# Substitutions in a minibinder against an Ancylostoma protein

The target is an endonuclease/exonuclease/phosphatase domain-containing protein from Ancylostoma, possibly a single domain of it: MMTICTFNARTLASEASIEDLMVQARKIRYDVIGLTETRRHRPLNATFDTGEELFLGTCDSRGVGGVGVLVNTNLAMNIDSFEQLTTRIGRLRLRRCGSMLFLTVFVA

The starting binder has 88 residues: DSKRRVRYYIYRQRYRTKNGEEIITLATIREDDPENDELLEELFEYGREDAKEIAGDDGEVEVEVTVEEIEAEVDEENGFVTVEVEVN

The two are predicted to dock like this:
């Protein structure tokens, strides 16, 4: 069982918008939050003191799109990689313990 | 109506290797997305390529795809949409 949330951010280009995201995310139960419409021109990877991991990709030259994921602390050790495949599609690859099995979550 | 609901597809791919291992791919896609047909096709292609990368060239490819429809509630306070998903 995995709790996947989605959120159309409208923008995560500012520190203030990221701080607001984190305040709201900490009020709900989640394993992974897929983020759309992030609108950042530069990627951002951040680890929070509480252990969450944030991966933000980029929008296109017109400021359209951008995807990312927020991974809760309980899954931080399982993160293999995050990769933006297009401005609309991101891929989070998670390792599972005890086998070669991977879980891949696409954000779209 | 005091609650807003949206419908989603849960995309799930099971890729089985020659050694009997499984690689699971998940995605949630809004049912009303005007590009959802293209997205489902892209997810199949990206998911299969991801699984091949993990399994290596010698892995036997056996792919099972399911698409499930669900209705989810939008949290009006924060705008998050939450889906509980079985990994298997």
């Amino acid at each position: 069982m995995m709790t996947i949330c989605t959120f159309n951010a409208r923008t995560l280009a500012s520190e203030a918008s990221i701080e607001d995201l984190m305040v709201q995310a900490r009020k709900i139960r989640y394993d992974v939050i897929g983020l759309t419409e992030t609108r950042r021109h530069r990627p951002l990877n951040a680890t929070f003191d509480t252990g969450e991991e944030l991966f933000l990709g980029t929008c296109d030259s017109r400021g359209v799109g951008g995807v990312g994921v927020l991974v809760n602390t309980n899954l931080a050790m399982n993160i293999d990689s995050f990769e933006q495949l297009t401005t609309r599609i991101g891929r989070l690859r998670l390792r599972r313990c005890g086998s070669m099995l991977f879980l891949t979550v696409f954000v779209a | 109506d005091s609650k807003r609901r949206v419908r989603y597809y849960i995309y799930r791919q099971r890729y089985r290797t020659k050694n009997g291992e499984e690689i699971i791919t998940l995605a949630t896609i809004r049912e009303d997305d005007p590009e959802n047909d293209e997205l489902l096709e892209e997810l199949f292609e990206y998911g299969r390529e991801d699984a091949k990368e993990i399994a290596g060239d010698d892995g036997e490819v056996e792919v099972e795809v399911t698409v499930e429809e669900i209705e989810a509630e939008v949290d009006e306070e924060n705008g998050f949409v939450t889906v509980e998903v079985e990994v298997n």

The site centres on two target strands. Binder strand 2 pairs with the one running through F102–F106, and binder strand 4 with the one through M2–T6. Binder helix 2 lies against target I89, R91 and R93, while a binder loop reaches the helix bearing target L21, Q24 and A25.

All structures and outcomes here are computed, and none has been tested experimentally. Each mutant is compared with its parent, the best design so far.

## E42→N and L43→R

Relative to the parent, this pair weakens the predicted association. In helix 2, N42 only grazes target I89, which the longer glutamate packs against. R43 still touches target F106 but brings a charge to a nonpolar surface, a likely cost.

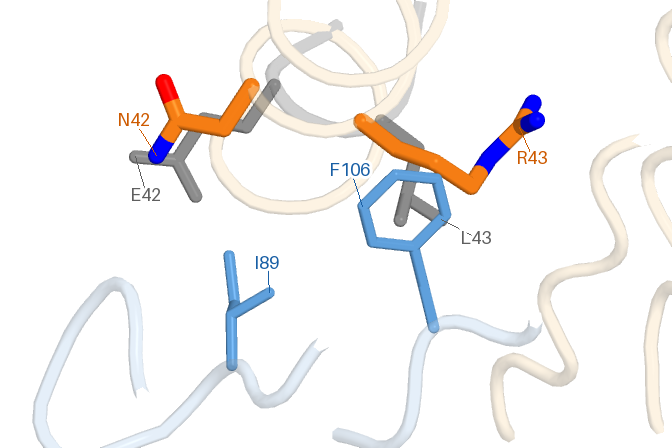
L43→R and E42→N beside target I89 and F106, with old side chains gray, new ones orange and target residues blue. Only one of the repeated predictions is pictured each time, with dashes for its possible hydrogen bonds; the discussion ignores those that don't recur across predictions.

## Y8→S and F80→E

These substitutions render the binder far less potent in the prediction. Loop residue F80 fills a largely hydrophobic pocket of target F7, L21, Q24, A25, I28 and I33; glutamate retains only F7. On strand 1, S8 loses the tyrosine's hydrogen bond to target T6. Strand 2 pairing also frays, so the damage extends beyond both positions.

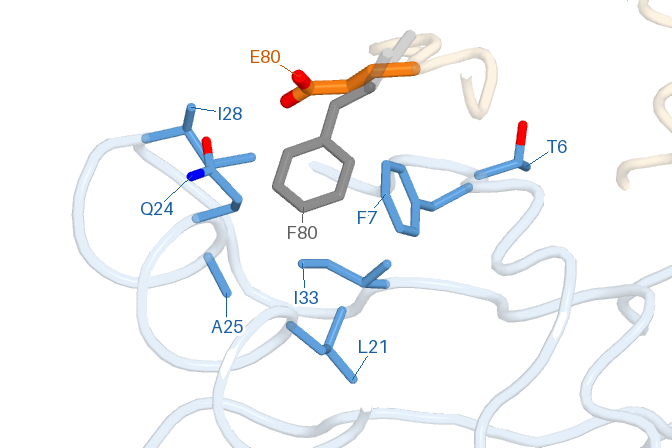
F80→E with target F7, L21, Q24, A25, I28 and I33.

## E21→W and N78→D

With this pair, the binder is expected to bind less strongly. W21, on strand 2, packs against target M100 just as glutamate does, gaining no new partner for its bulk. In the loop, D78 largely gives up the asparagine's contact with target Q24.

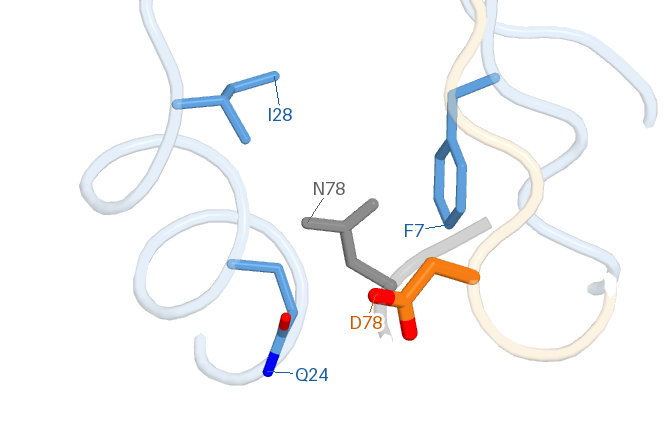
N78→D near target F7, Q24 and I28.

## E53→Y and V87→I

The modelled interface after these substitutions is much less stable. Tyrosine packs against target R93 but cannot replace the salt bridges from E53, in helix 2, to target R91 and R93. Near the binder's end, I87 keeps valine's contacts with target M2 and L103, so the lost charge is the likelier cause.

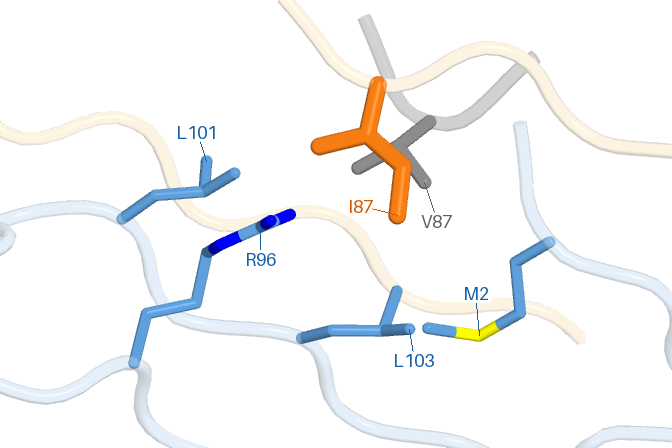
V87→I among target M2, R96, L101 and L103.

## I24→L, T28→V and Y46→F

Together these strengthen predicted binding, and the mutant becomes the parent. L24 preserves strand 2 pairing and adds target M100 to its packing against L103. In helix 2, F46 drops a hydroxyl and adds target T86 to L85, I89 and F106. V28, like threonine, only brushes the target. Better nonpolar packing is a reasonable explanation, though no single substitution can take the credit.

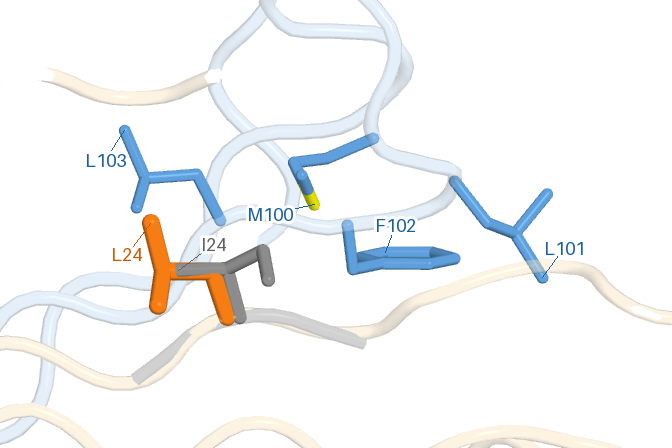
I24→L beside target M100, L101, F102 and L103.

## L43→D and D50→S

With these in place, the binder is predicted to bind far worse. D50, in helix 2, forms salt bridges to target R91 and R93 and a hydrogen bond to T104; serine loses them all. D43 meanwhile sets a carboxylate against target F106. Either change could be costly.

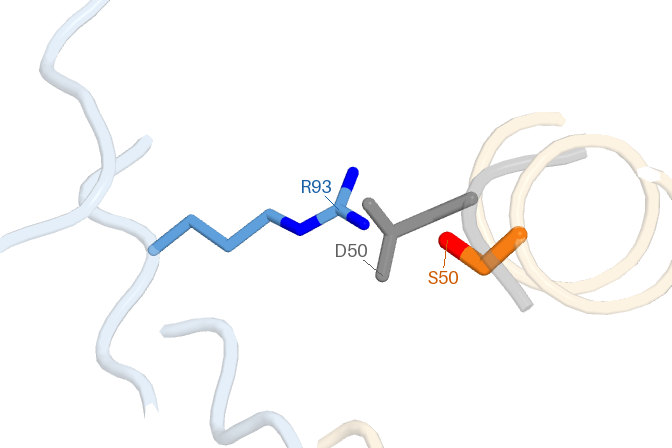
D50→S near target R93, with the old binder overlaid on the new pose.

## V85→I and E86→A

This pair leaves the predicted association about where it is in the parent. I85 keeps strand 4's backbone bond to target M2 and its packing against I4. A86 nearly loses touch with target M1, suggesting that this contact matters little.

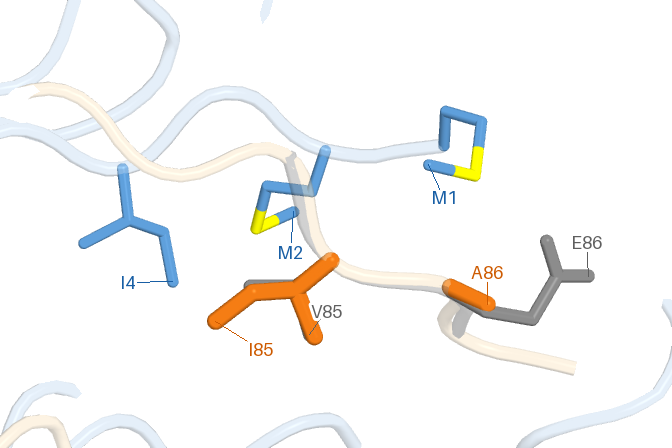
V85→I and E86→A alongside target M1, M2 and I4.

## P34→A and V87→E

These substitutions make the binder more potent in the model, and both are carried into the new parent. V87 now only skims the target, whereas glutamate packs against target M2 and L103 and forms a salt bridge with R96. That charge pairing may explain the gain. Position 34, in helix 1, has no steady contact either way, but replacing proline could act through the backbone.

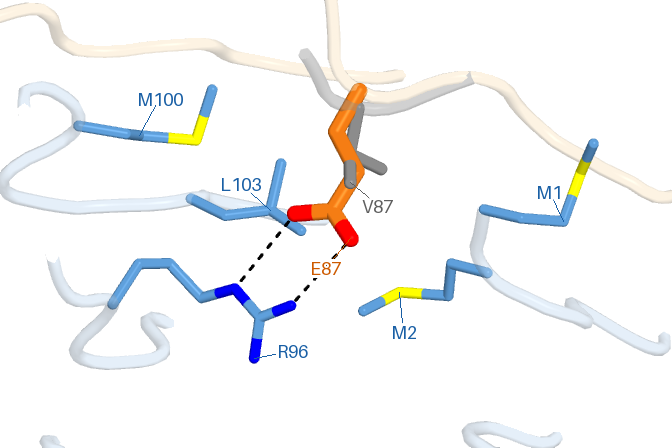
V87→E with target M1, M2, R96, M100 and L103.

## I54→W and F80→H

So altered, the binder is expected to bind much less strongly. The more polar H80 retains only target F7 from the pocket. In helix 2, bulky W54 keeps target F102 but loses R93, and neighbouring binder E53 loses its bridge to target R91.

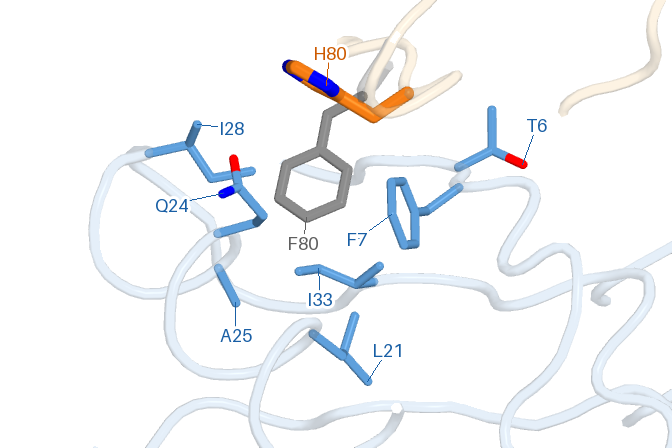
F80→H with target F7, L21, Q24, A25, I28 and I33.

## E22→T, N78→S and T82→S

The computed interface is about as stable as before. T22 keeps strand 2's backbone bonds to target S99 and L101 and adds packing against M100. S78 still meets target Q24, while S82, on strand 4, loosens its contact with target C5. The changes are either minor or offset one another.

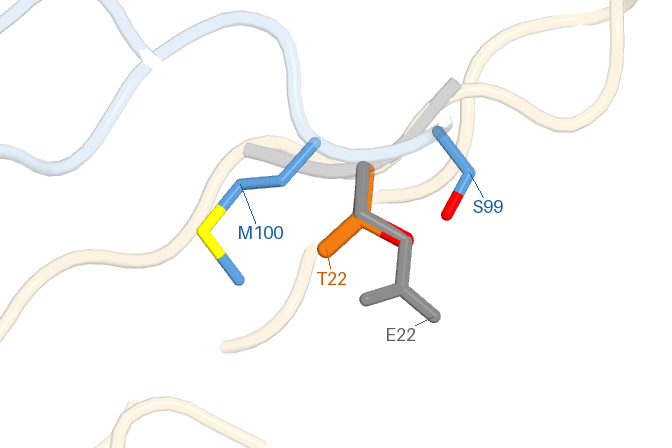
E22→T beside target S99 and M100.

## E21→K and E84→K

These two charge reversals leave predicted binding essentially as it is. K21 keeps its contact with target L101, adds S99 and hydrogen-bonds to the backbone of G98. On strand 4, K84 trades a hydrogen bond to target T3 for packing against M1. Neither glutamate forms a salt bridge to the target in this parent, which may explain the tolerance.

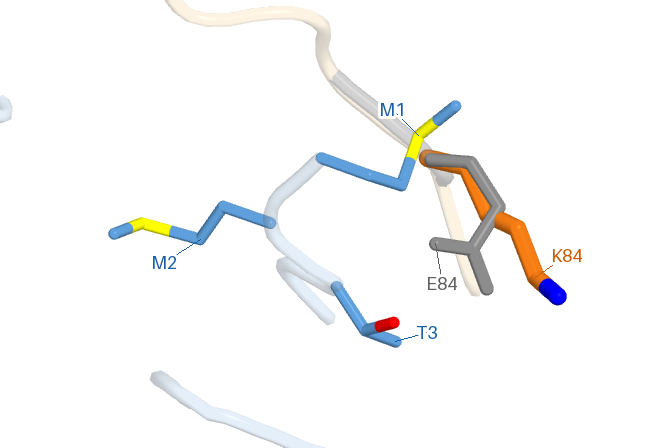
E84→K near target M1, M2 and T3.

## L24→V, L39→Y and E77→I

This mutant is predicted to bind worse. V24 keeps leucine's partners, Y39 in helix 2 adds target A108 to R88 and I89, and loop position 77 remains without a steady contact. These contacts do not explain the decline, although elsewhere binder Y8 loses its bond to target T6 and binder L43 leaves target A108.

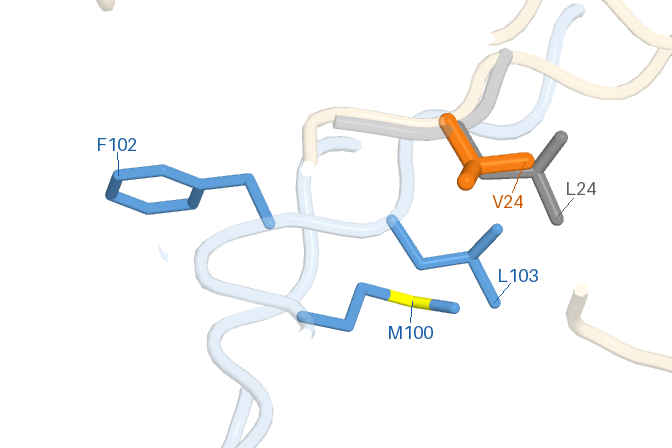
L24→V beside target M100, F102 and L103.

## E21→Q, L39→I and I54→F

Compared with the parent, these weaken the modelled association. Q21 still touches target L101, and F54 still packs against target R93 and F102. I39, however, exchanges target R88 for A108, and binder D33 loses its salt bridge to that arginine. Disturbance around target R88 is one possible cause.

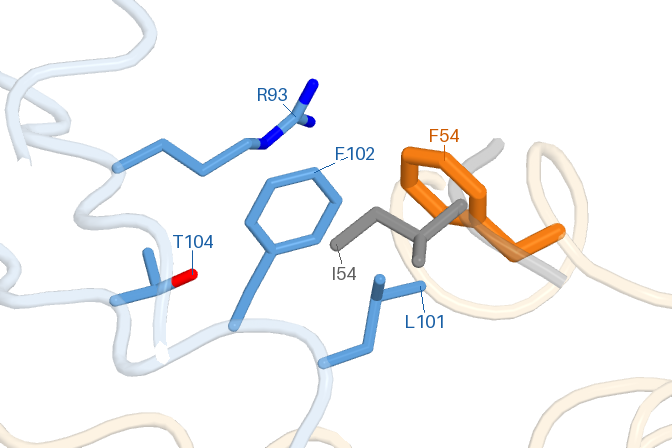
I54→F among target R93, L101, F102 and T104.

## E21→K and A27→V

The pair renders the binder neither more nor less potent in the prediction. K21 again bonds to the backbone of target G98, and V27, on strand 2, turns alanine's glancing contact with target F106 into packing. Added contacts do not necessarily improve a design.

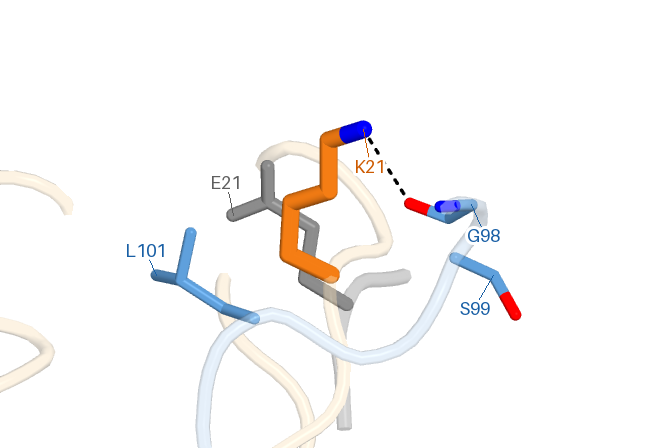
E21→K with target G98, S99 and L101.

## I29→A, E42→D and V85→I

With these three substitutions, the binder should bind less strongly, according to the model. A29 loses a faint contact between strand 2 and target A108, and D42, like asparagine earlier, scarcely reaches target I89. I85 keeps its contacts and was tolerated before, so the two shortened side chains are the likelier causes.

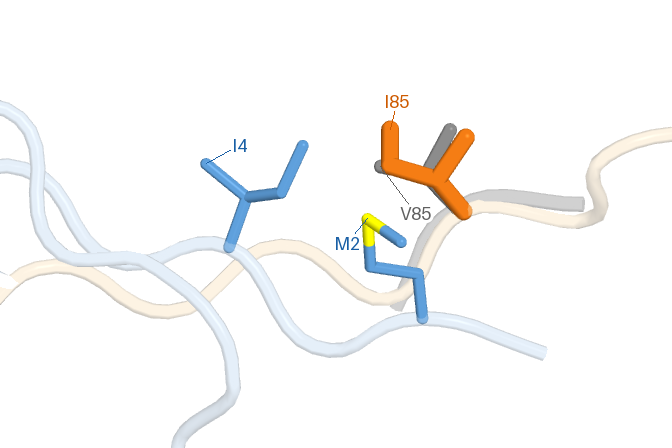
V85→I against target M2 and I4.

## Y11→L, E22→T and F80→I

The predicted interface is roughly as stable as the parent's. Position 11, on strand 1, has no steady contact before or after, and T22 again adds target M100. I80 packs against target C5, F7 and I28, giving up the rest of the pocket. Since the glutamate and histidine mutants fare much worse, nonpolar character may matter more here than an aromatic ring.

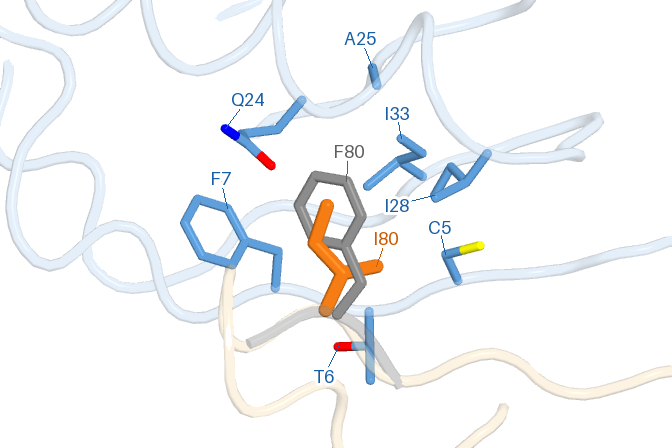
F80→I with target C5, F7, Q24, A25, I28 and I33.

## E53→R and N78→H

The computed effect of this pair is to weaken binding. R53 replaces the salt bridges with a positive charge close to target R91 and R93. H78 gains a hydrogen bond to target Q24, apparently too little to offset the repulsion.

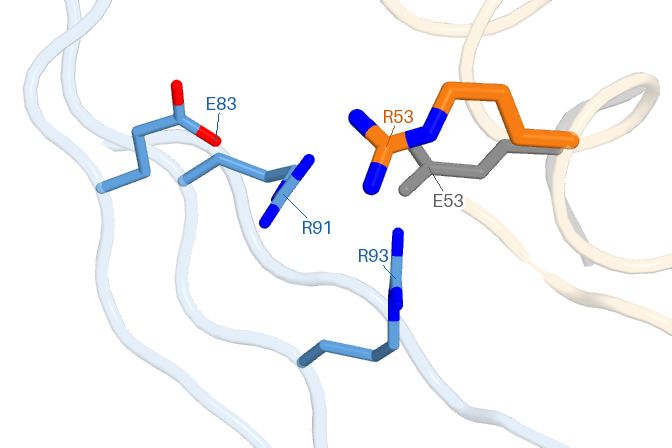
E53→R near target E83, R91 and R93.

## N36→D, E53→K and E87→K

With these in place, predicted binding is worse. Loop residue D36 gains a salt bridge to target R88, but K53 has no steady target contact. K87 keeps its packing against target M2 and L103 while losing the bridge to R96. Both lysines remove acidic partners of target arginines, which probably outweighs the gain.

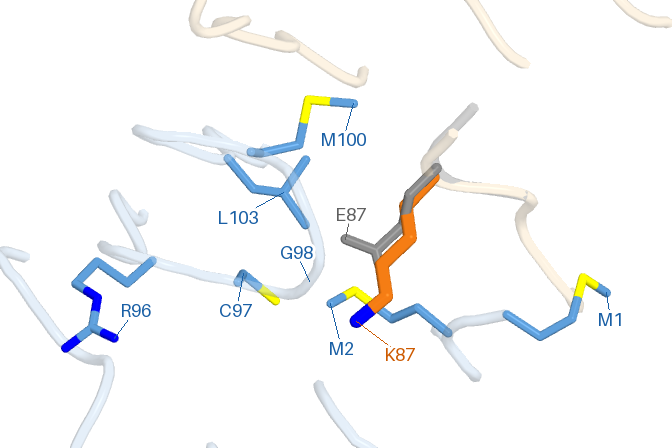
E87→K with target M2, R96, M100 and L103.

## F80→Y and V85→K

These substitutions greatly weaken the predicted association relative to the parent. Y80 keeps much of the pocket and hydrogen-bonds to the backbone of target L21, though it loses packing against L21 and A25. K85 loses both the backbone bond to target M2 and the packing against I4, touching M1 instead. Disrupted strand pairing is a plausible cause, but the tyrosine may contribute.

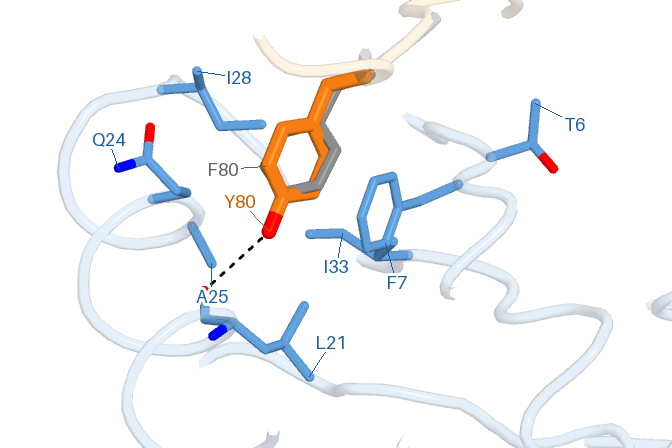
F80→Y with target F7, L21, Q24, A25, I28 and I33.

## The final design

The best design carries I24→L, T28→V, P34→A, Y46→F and V87→E. It is predicted to bind better than the start, with a confidently modelled interface: DSKRRVRYYIYRQRYRTKNGEEILTLAVIREDDAENDELLEELFEFGREDAKEIAGDDGEVEVEVTVEEIEAEVDEENGFVTVEVEEN

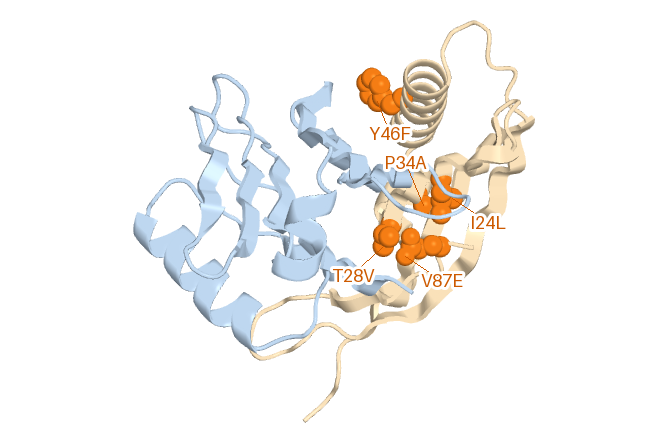
The final complex, with the target pale blue, the binder pale orange and side chains that differ from the start as orange spheres.

## What the predictions favor

Most substitutions are tested in groups, so individual preferences remain inferences. The predictions favor backbone pairing on both sides of the target's strands, through binder positions 22, 24 and 26 and positions 81, 83 and 85. Leucine at 24 and valine or isoleucine at 85 suit the adjoining nonpolar surface.

They also favor acidic binder residues facing the target's arginines: D50 and E53 against R91 and R93, and E87 against R96. Binder L39, L43, F46 and I54 supply hydrophobic packing along helix 2, with E42 long enough to reach target I89. The pocket around target F7 and I28 prefers phenylalanine or isoleucine at binder position 80.

The changes to avoid are charge at binder positions 43 and 85, polar groups at 80, shorter side chains at 42, aromatic bulk at 54, and loss or reversal of the negative charge at 50, 53 and 87.